Fitting an antibody to a bacterial CsbD-like protein

A tryptophan sits in a short loop of this bacterial CsbD-like domain-containing protein, with an alanine on one side and a glycine and an aspartate on the other. That loop, a second loop and some lysine-rich stretches of helix made up the site facing an antibody Fv. All the structures here were predictions, and every effect on binding was computed from them rather than measured.

The target: MNQSQIAGKWKEIKGEIRKAWGDLTDDQLEQTKGNMESISGLIQQKFGLTKEQASAKLNSVYSKFDSAAESAKDSLRKSNERDRDNLN

The starting antibody: VH: EVQLVESGGGLVQPGGSLRLSCVASGLTVSSGAMSWVRQAPGKGLEWVSAIRRNPDNKYYSDSVKGRFTISRDSSMNTLYLQMDSLRVEDTAVYFCARDRYSSNSDYGLGPDGLGYWGQGTLVTVSS VL: QSVVTQPPSVSAAPGQKVTISCSGGSFDIEVFGVSWYQQLPGTAPKLLIYDDNKRPSGIPDRFSGSKSGTSATLDITGLQTGDEADYYCGTLGDGARSWVFGGGTKLTVL

Structure prediction before any mutation:
């Protein structure tokens, strides 16, 4: 995904980022203004990831919203099963 | 060399309490995420609790919420697990574990796994 | 509750290859990846593989990991009798707040 695609889907992408990293607040993510570098920097600092790790993990999230969408939608549906099954 | 040494296990009656300690050397307990993981006899690994670099970020499995409290003492380089209202199903070897390389993170649970483990301390809850 | 599934046991002769699978918790495995742990009899777990396929220093390359979508595997080649152990996969759960382990796989070297 590119910056323009993230901006157009920001509400949904923010939701998936918070599902993956539940300790991120809505305010922290809104302060990135949907900027790809700022999102990556936030994840790197908060979770101790390298730039390369943060890019890879974020790309896994972003892939749910691109032209491989049928596979990503199935993966997203299965990921929502994790929330239903994981009642920590 | 990193070393994690658990202590404080023993035999206790249901409803009783124990405090487990994990003394670290070769790493600083406050610089990254620390976890407790238990293993009941003949069973698999079960994550119990974690405390992150920010000590306000403490998390518990549902099976222990409200009964167990994780904490640490930076001056003693020691992680603790206070276990109250113990039940027979809490019988296990309790391992202290450290998340791999999270020294600068606010939260500390990253994808690199639990890189360092102690040898465990046995807790037996029996009437 | 997220369930991460492993076969309960595998076996093979010395020198052979085994594959241990890890599946379930598909969002977590896909996003966070998988780590693998060896627990020799009577010992603490030891990290073998992190972030799907990376080896910590000191782990020989006959241990390798891979991931395809929501499923992960640990391959052990050139089996040795000292590889007889329980093997666990783990991933992050609950929005990266917890660890979730598979049920474990007992490897027997015949």
């Amino acid at each position: 995904m590119n910056q323009s695609q993230i901006a157009g889907k920001w509400k949904e992408i923010k939701g998936e980022i918070r599902k993956a990293w539940g300790d991120l607040t809505d305010d922290q993510l809104e302060q990135t203004k949907g900027n790809m570098e700022s999102i990556s920097g936030l994840i790197q600092q908060k979770f101790g990831l390298t730039k390369e790790q943060a890019s890879a993990k974020l790309n896994s999230v972003y892939s749910k919203f691109d032209s491989a969408a049928e596979s990503a939608k199935d993966s997203l549906r299965k990921s929502n099963e994790r929330d239903r099954d994981n009642l920590n | 060399e990193v070393q994690l040494v658990e202590s404080g296990g023993g035999l206790v009656q249901p409803g009783g309490s124990l405090r487990l300690s994990c003394v670290a050397s070769g790493l600083t307990v406050s610089s990254g995420a620390m976890s407790w993981v238990r293993q009941a006899p003949g069973k698999g690994l079960e994550w119990v609790s974690a405390i992150r670099r920010n000590p306000d970020n403490k998390y518990y499995s549902d099976s222990v919420k409200g009964r167990f409290t994780i904490s640490r003492d930076s001056s003693m380089n020691t992680l603790y697990l206070q276990m109250d209202s113990l039940r027979v199903e809490d019988t296990a070897v309790y391992f202290c574990a450290r998340d791999r390389y999270s020294s600068n993170s606010d939260y500390g649970l990253g994808p690199d796994g639990l890189g360092y483990w102690g040898q465990g301390t046995l807790v037996t809850v029996s009437s | 509750q997220s369930v991460v599934t492993q076969p309960p046991s595998v076996s093979a002769a010395p020198g052979q290859k085994v594959t241990i699978s890890c599946s379930g918790g598909s969002f977590d495995i896909e996003v966070f990846g998988v780590s693998w742990y060896q627990q020799l009899p009577g010992t603490a777990p030891k990290l073998l593989i992190y972030d799907d396929n990376k080896r910590p220093s000191g782990i020989p390359d006959r241990f390798s990991g891979s991931k395809s979508g929501t499923s992960a595997t640990l391959d052990i080649t050139g089996l040795q009798t000292g590889d007889e152990a329980d093997y666990y996969c783990g991933t992050l759960g609950d929005g990266a707040r917890s660890w979730v382990f598979g049920g474990g796989t007992k490897l027997t070297v015949l």

Residues are numbered sequentially along each chain, without an antibody numbering scheme. In the starting model, the light-chain loops lay against target Lys19 to Asp23 and the helix carrying Lys57, Val61 and Lys64. The heavy chain reached Asp23 and the stretch from Lys46 to Lys57. Each variant made one swap in the current lead, which at first was the starting antibody.

Carrying leucine in place of light-chain Phe32, the predicted complex appeared far more stable. In this CDR-L1 position, both residues packed against target Ala20 and Trp21 and made a backbone hydrogen bond with Lys57. Nearby, light-chain Asp51 gained a hydrogen bond to target Gln53. The smaller, more flexible leucine may have let the surfaces settle together while preserving the hydrophobic contact. This variant became the current lead.

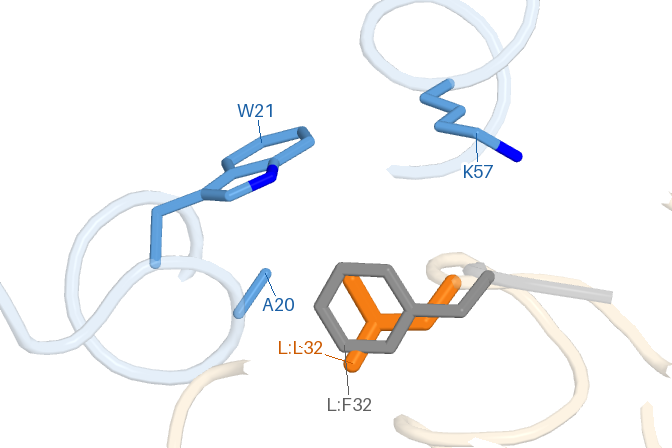
Leucine (orange) in place of light-chain Phe32 (gray), with target Ala20, Trp21 and Lys57 in blue. Each close-up shows one of several predicted models, with close polar atoms joined by dashes; a bond that most other predictions lack is treated as absent in the text.

With arginine in place of light-chain Gly95, the computed verdict on binding was much worse. The backbone hydrogen bond from this CDR-L3 position to target Gly22 survived, and the arginine added packing against Lys19 and Gly22. Heavy-chain Asp106 even gained a salt bridge to target Lys46. But light-chain Arg97 lost its packing on Gly22, suggesting that the new side chain disturbed a close fit between the loops. Glycine stayed.

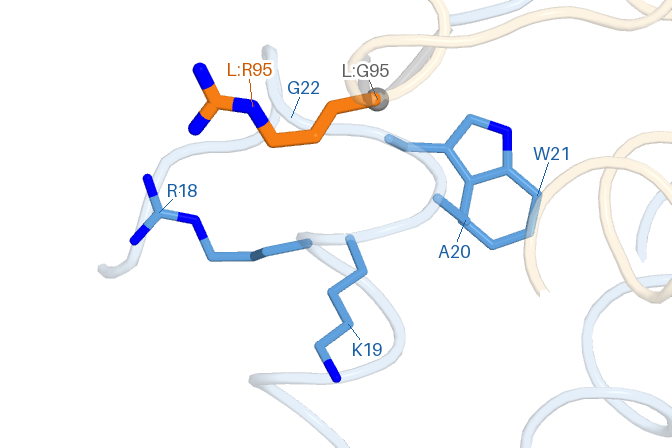
Arginine in place of light-chain Gly95 beside target Arg18 to Gly22, with the old binder laid onto the new pose.

Grafting isoleucine in place of light-chain Asp51 greatly loosened the lead's predicted grip. The aspartate, in CDR-L2, had formed a salt bridge with target Lys57 and a hydrogen bond with Gln53, and a hydrocarbon side chain can do neither. The variant could not be placed on the target with confidence, so its own contacts were unknown. It was dropped.

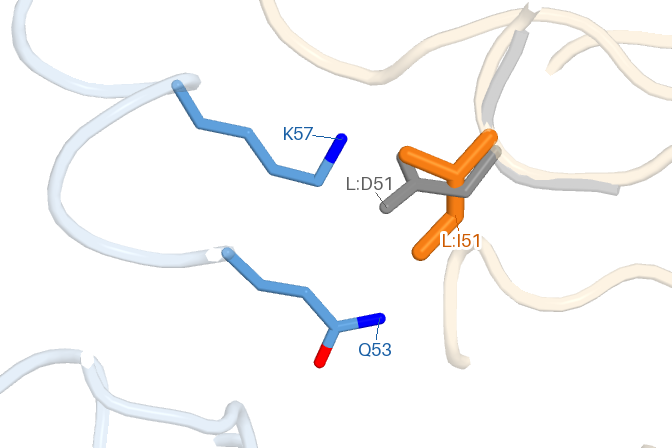
Isoleucine in place of light-chain Asp51 near target Gln53 and Lys57, with the variant laid onto the earlier design's pose.

Phenylalanine in place of heavy-chain Tyr101 was expected to leave binding about as it was. The tyrosine, in CDR-H3, had rested against target Gly48, whereas the phenylalanine rested against neighbouring Phe47. The hydroxyl apparently mattered little, and one packing contact seemed as useful as the other. The lead kept its tyrosine.

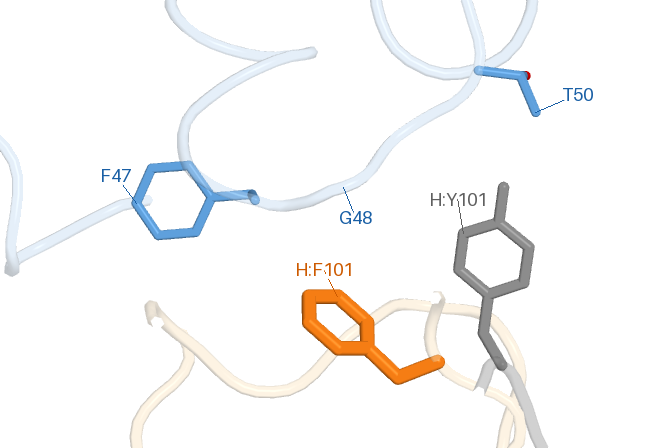
Phenylalanine in place of heavy-chain Tyr101, with target Phe47, Gly48 and Thr50.

With tyrosine in place of light-chain Asp51, the modelled complex looked far less stable than the current lead. No reliable pose emerged. Tyrosine can form hydrogen bonds, but it is bulky and has no negative charge to offer target Lys57, which probably made it a poor substitute. The aspartate remained.

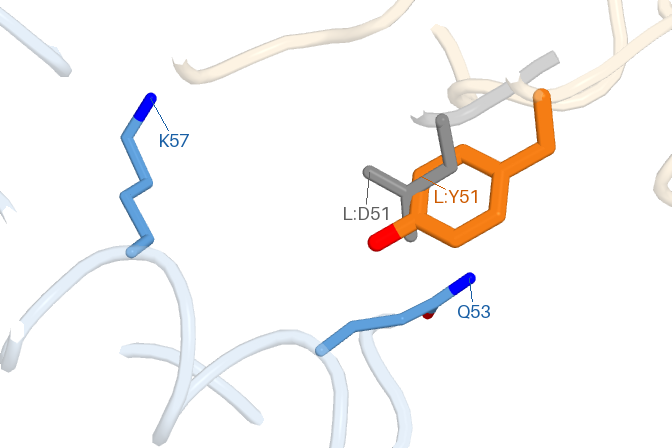
Tyrosine in place of light-chain Asp51, with target Gln53 and Lys57.

For glycine in place of light-chain Val31, predicted binding worsened sharply. The valine had packed against target Val61. Glycine gave that up, though it made a backbone hydrogen bond with Lys57 and heavy-chain Tyr101 picked up contact with target Leu49. The losses spread along the light chain: Phe27 left target Lys19, Leu32 lost its hydrogen bond with Lys57, and Ala96 lost its bond with Ala20. Valine may have braced CDR-L1 as well as covering a hydrophobic spot, and it was retained.

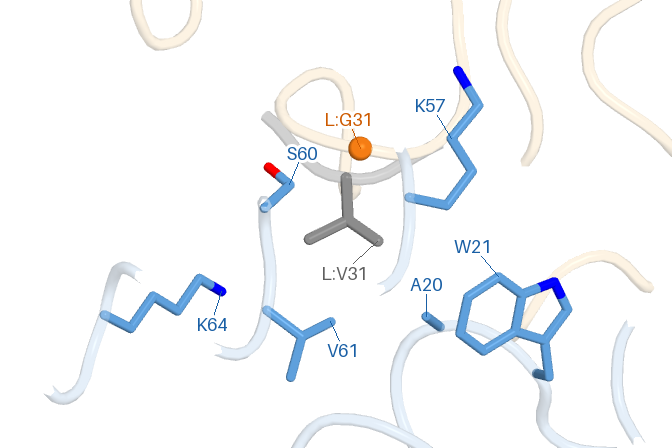
Glycine in place of light-chain Val31, with target Ala20, Trp21, Lys57, Ser60, Val61 and Lys64.

Putting serine in place of heavy-chain Tyr59 left the modelled grip essentially unchanged. The tyrosine, in CDR-H2, had hydrogen-bonded to target Asp23, while the short serine made no consistent contact with the target. The salt bridge from heavy-chain Arg52 to Asp23 disappeared too. That these losses cost so little suggested that neither was a mainstay of the interface. The swap was not carried forward.

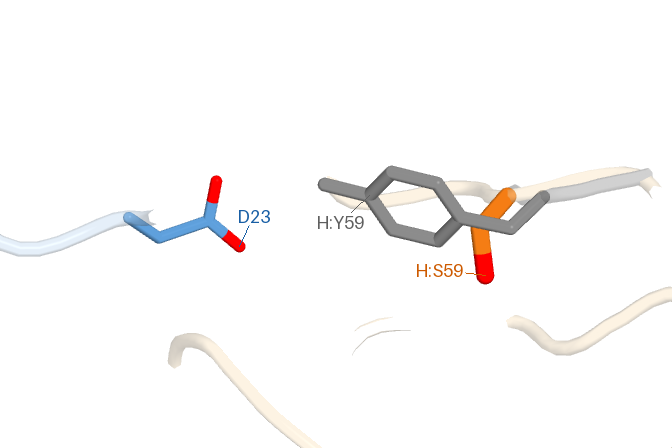
Serine in place of heavy-chain Tyr59, with target Asp23.

Tryptophan in place of light-chain Phe27 was predicted to make little difference to binding. In the current lead, this CDR-L1 phenylalanine packed against target Lys19 and Lys64. The larger ring only grazed Lys19, and light-chain Asp51 lost its hydrogen bond to target Gln53. Extra aromatic surface brought no apparent benefit, and the lead stayed as it was.

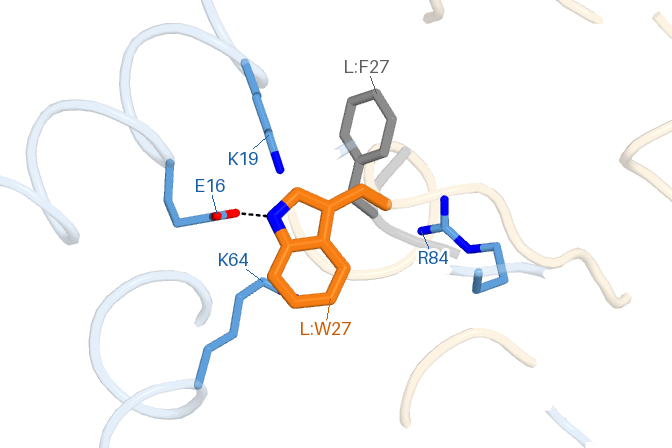
Tryptophan in place of light-chain Phe27 near target Glu16, Lys19, Lys64 and Arg84, with the old binder laid onto the new pose.

Carrying isoleucine in place of light-chain Phe27, the complex appeared more stable in the prediction. Isoleucine kept the packing on target Lys19 and exchanged Lys64 for Ala20. Next door, light-chain Ser26 gained a backbone hydrogen bond with target Lys64, and light-chain Val31 began to pack against Lys57. A compact, branched side chain may have allowed CDR-L1 to sit closer than either ring had. This became the current lead, with Leu32 carried along.

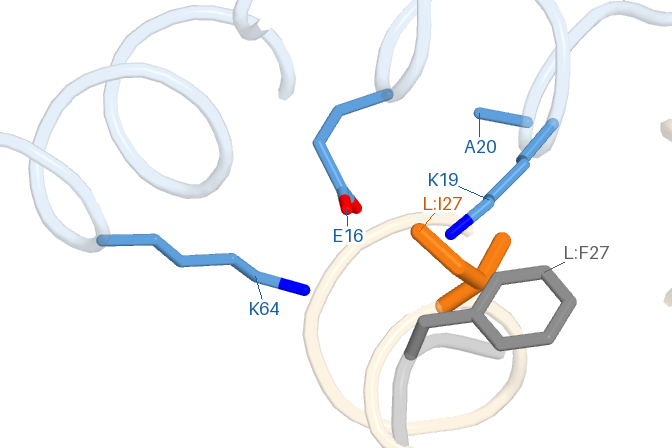
Isoleucine in place of light-chain Phe27, with target Glu16, Lys19, Ala20 and Lys64.

The computed verdict on tyrosine in place of light-chain Gly95 was much weaker binding. Like arginine, it preserved the backbone bond to target Gly22 and packed on Lys19 and Gly22, while light-chain Arg97 lost its own packing on Gly22. Light-chain Val31 also came away from target Lys57, and light-chain Asp51 lost its bond to Gln53. Contacts added here seemed to come at the expense of the surrounding fit, and glycine was kept.

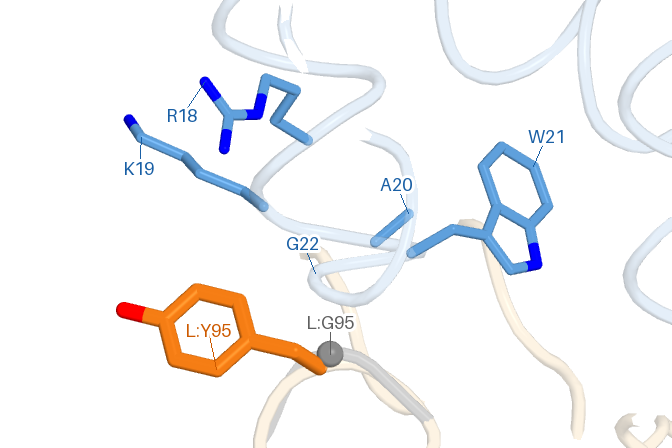
Tyrosine in place of light-chain Gly95, with target Arg18 to Gly22.

Grafting threonine in place of light-chain Asp51 loosened the predicted hold a great deal. Threonine is small and polar, yet it formed no lasting contact to replace those with target Gln53 and Lys57. Heavy-chain Pro111 also lost its packing on Lys57, and light-chain Leu32 its packing on target Trp21. Isoleucine, tyrosine and threonine differ in size and polarity but are all uncharged, which pointed to the salt bridge as the feature that mattered. Aspartate stayed.

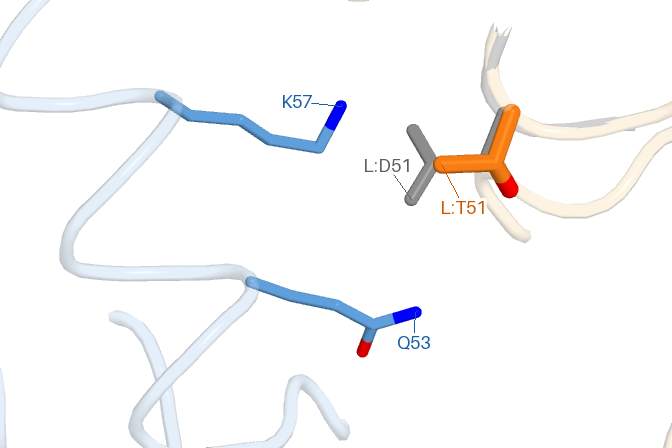
Threonine in place of light-chain Asp51, with target Gln53 and Lys57.

Glycine in place of light-chain Ala96 was expected to weaken binding greatly. This CDR-L3 position kept its backbone hydrogen bond to target Ala20, but in CDR-L1, Ser26 lost its bond with target Lys64 and Val31 its packing on Lys57. The local contacts did not explain so large a drop. Removing the methyl group may have made the loop too flexible to support its neighbour. The lead kept alanine.

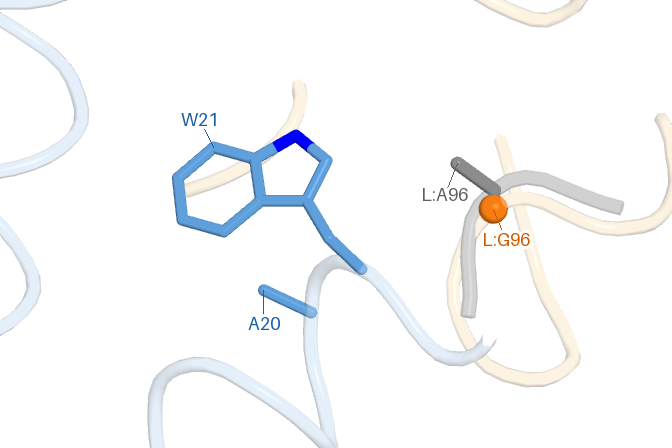
Glycine in place of light-chain Ala96, with target Ala20 and Trp21.

With leucine in place of light-chain Gly33, the computed complex appeared far less stable. The glycine, in CDR-L1, had only brushed target Lys57, and the variant gave no trustworthy pose to inspect. A leucine might have crowded that lysine or distorted the loop beside light-chain Leu32, though neither could be confirmed. The swap was discarded.

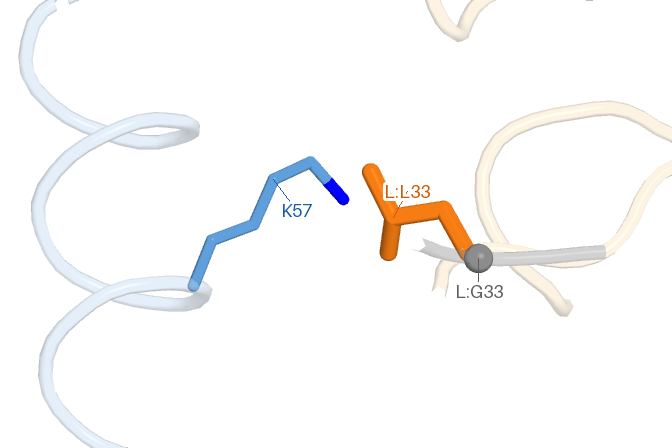
Leucine in place of light-chain Gly33 near target Lys57, with the variant laid onto the earlier design's pose.

For glutamate in place of light-chain Gly95, the predicted verdict was again far worse binding. An acid might seem a good match for nearby target Arg18 and Lys19, but the model settled on no dependable arrangement, leaving the fate of the backbone bond to Gly22 unknown. With both charges now faring badly, the difficulty seemed to lie in having a side chain there. The lead was unchanged.

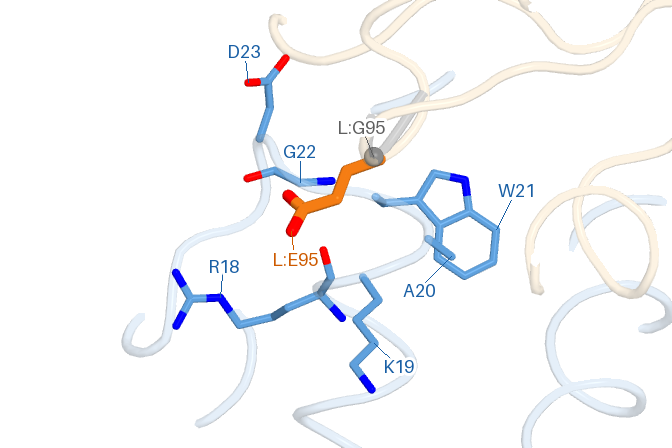
Glutamate in place of light-chain Gly95 near target Arg18 to Asp23, with the variant laid onto the earlier design's pose.

Introducing leucine in place of light-chain Gly95 severely weakened the modelled grip. Where glycine had met target Gly22 backbone to backbone, this variant's position was too uncertain to read. An uncharged, nonpolar side chain apparently offered no remedy, and it was set aside.

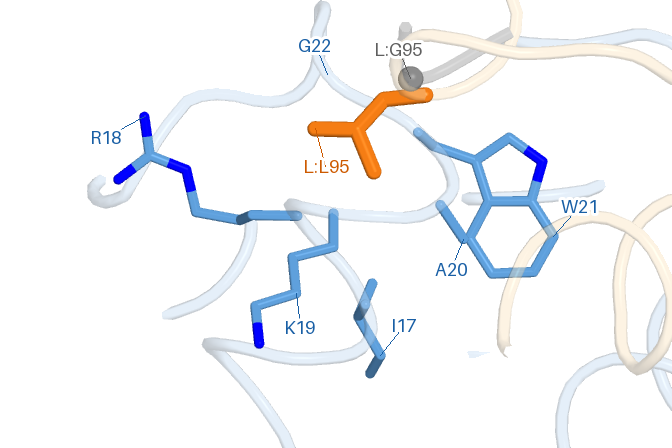
Leucine in place of light-chain Gly95 near target Ile17 to Gly22, with the variant laid onto the earlier design's pose.

Leucine in place of heavy-chain Tyr59 was expected to improve binding. Like serine, it gave up the hydrogen bond to target Asp23 and made no regular contact of its own. This time, however, heavy-chain Arg52 kept its salt bridge, and light-chain Arg97 gained packing against Asp23. The benefit was probably indirect, with leucine perhaps supporting the arginines around that aspartate in a way serine could not. The variant became the current lead.

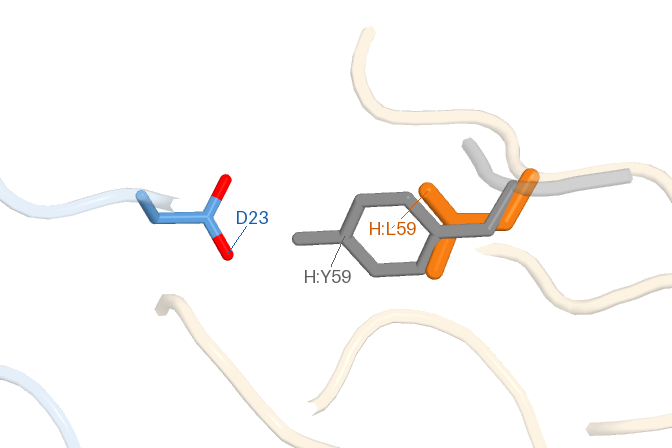
Leucine in place of heavy-chain Tyr59, with target Asp23.

Carrying valine in place of light-chain Gly95, the predicted complex looked much less stable, and no convincing pose was found. Valine was the smallest replacement tried here, though it branches right beside the backbone. The approach to target Gly22 may have needed glycine's lack of bulk, or a backbone shape that other residues adopt poorly. Glycine remained.

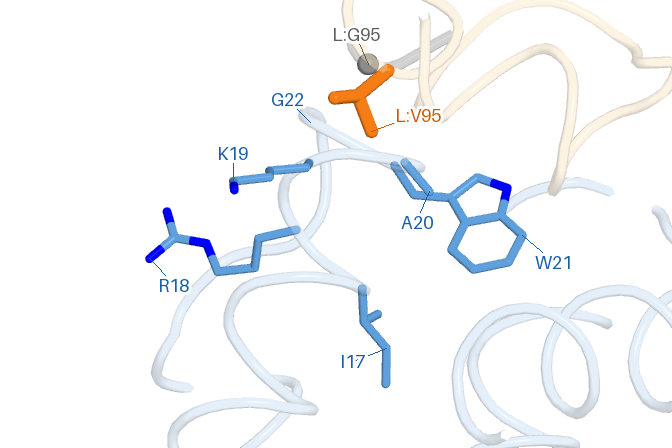
Valine in place of light-chain Gly95 near target Ile17 to Gly22, with the variant laid onto the earlier design's pose.

With aspartate in place of heavy-chain Ser105, the computed verdict was weaker binding. The serine, in CDR-H3, had lightly touched target Lys46, Phe47 and Gly48. The aspartate skimmed only Phe47 and Gly48 and formed no salt bridge with the lysine. Such faint contacts explained little, though an unpaired charge beside a hydrophobic ring may have been costly. Serine was kept.

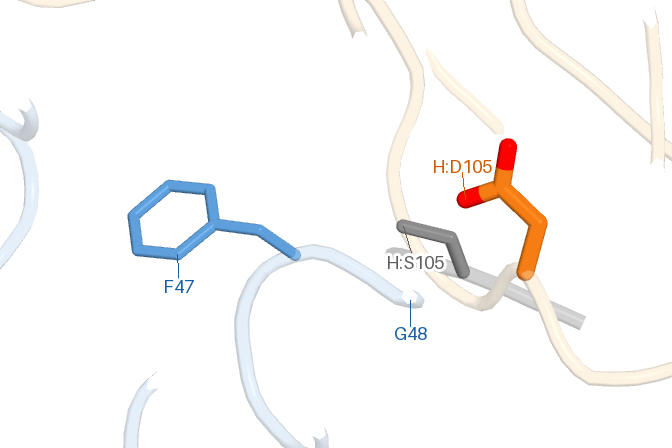
Aspartate in place of heavy-chain Ser105 near target Phe47 and Gly48, with the old binder laid onto the new pose.

The best design overall combined light-chain Leu32 and Ile27 with heavy-chain Leu59. Its interface was modelled with confidence, and it was predicted to bind far better than the starting antibody.

The final antibody: VH: EVQLVESGGGLVQPGGSLRLSCVASGLTVSSGAMSWVRQAPGKGLEWVSAIRRNPDNKLYSDSVKGRFTISRDSSMNTLYLQMDSLRVEDTAVYFCARDRYSSNSDYGLGPDGLGYWGQGTLVTVSS VL: QSVVTQPPSVSAAPGQKVTISCSGGSIDIEVLGVSWYQQLPGTAPKLLIYDDNKRPSGIPDRFSGSKSGTSATLDITGLQTGDEADYYCGTLGDGARSWVFGGGTKLTVL

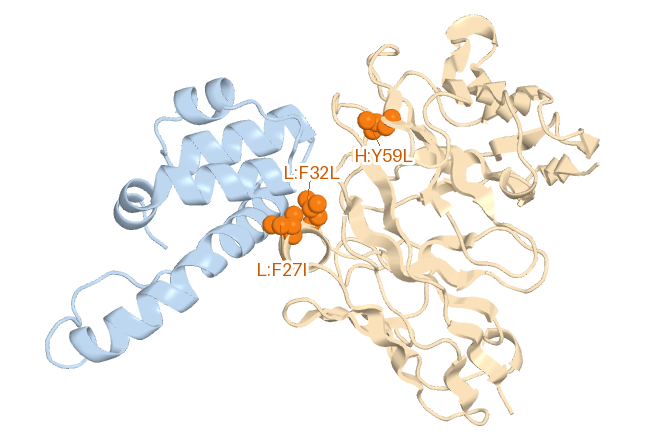
The whole final complex, with the target in pale blue, the binder in pale orange and the side chains that differ from the start as orange spheres.

For this target, the predictions favored a close-fitting light chain with medium-sized aliphatic side chains in CDR-L1: Ile27 against target Lys19 and Ala20, Val31 against Lys57, Ser60 and Val61, and Leu32 against Ala20 and Trp21. They favored an acid at light-chain position 51 to pair with target Lys57. Along the target's tryptophan loop, they favored backbone hydrogen bonds from light-chain Gly95 to Gly22 and from light-chain Ala96 to Ala20. Beside target Asp23, which was held by heavy-chain Arg52 and light-chain Arg97, leucine suited heavy-chain position 59 better than tyrosine or serine.

Other contacts were present but untested by swaps. Light-chain Ser26 and Glu30 met target Lys64, while heavy-chain Tyr107, Pro111 and Asp112 covered Lys46, Phe47, Leu49 and Gln53. The predictions argued against adding bulk at light-chain Gly95 or Gly33, trimming light-chain Val31 or Ala96 to glycine, removing the charge of light-chain Asp51, or placing an aspartate at heavy-chain position 105. Every swap that was kept exchanged an aromatic ring for a smaller, branched hydrophobic side chain, and each came with new contacts made by other residues.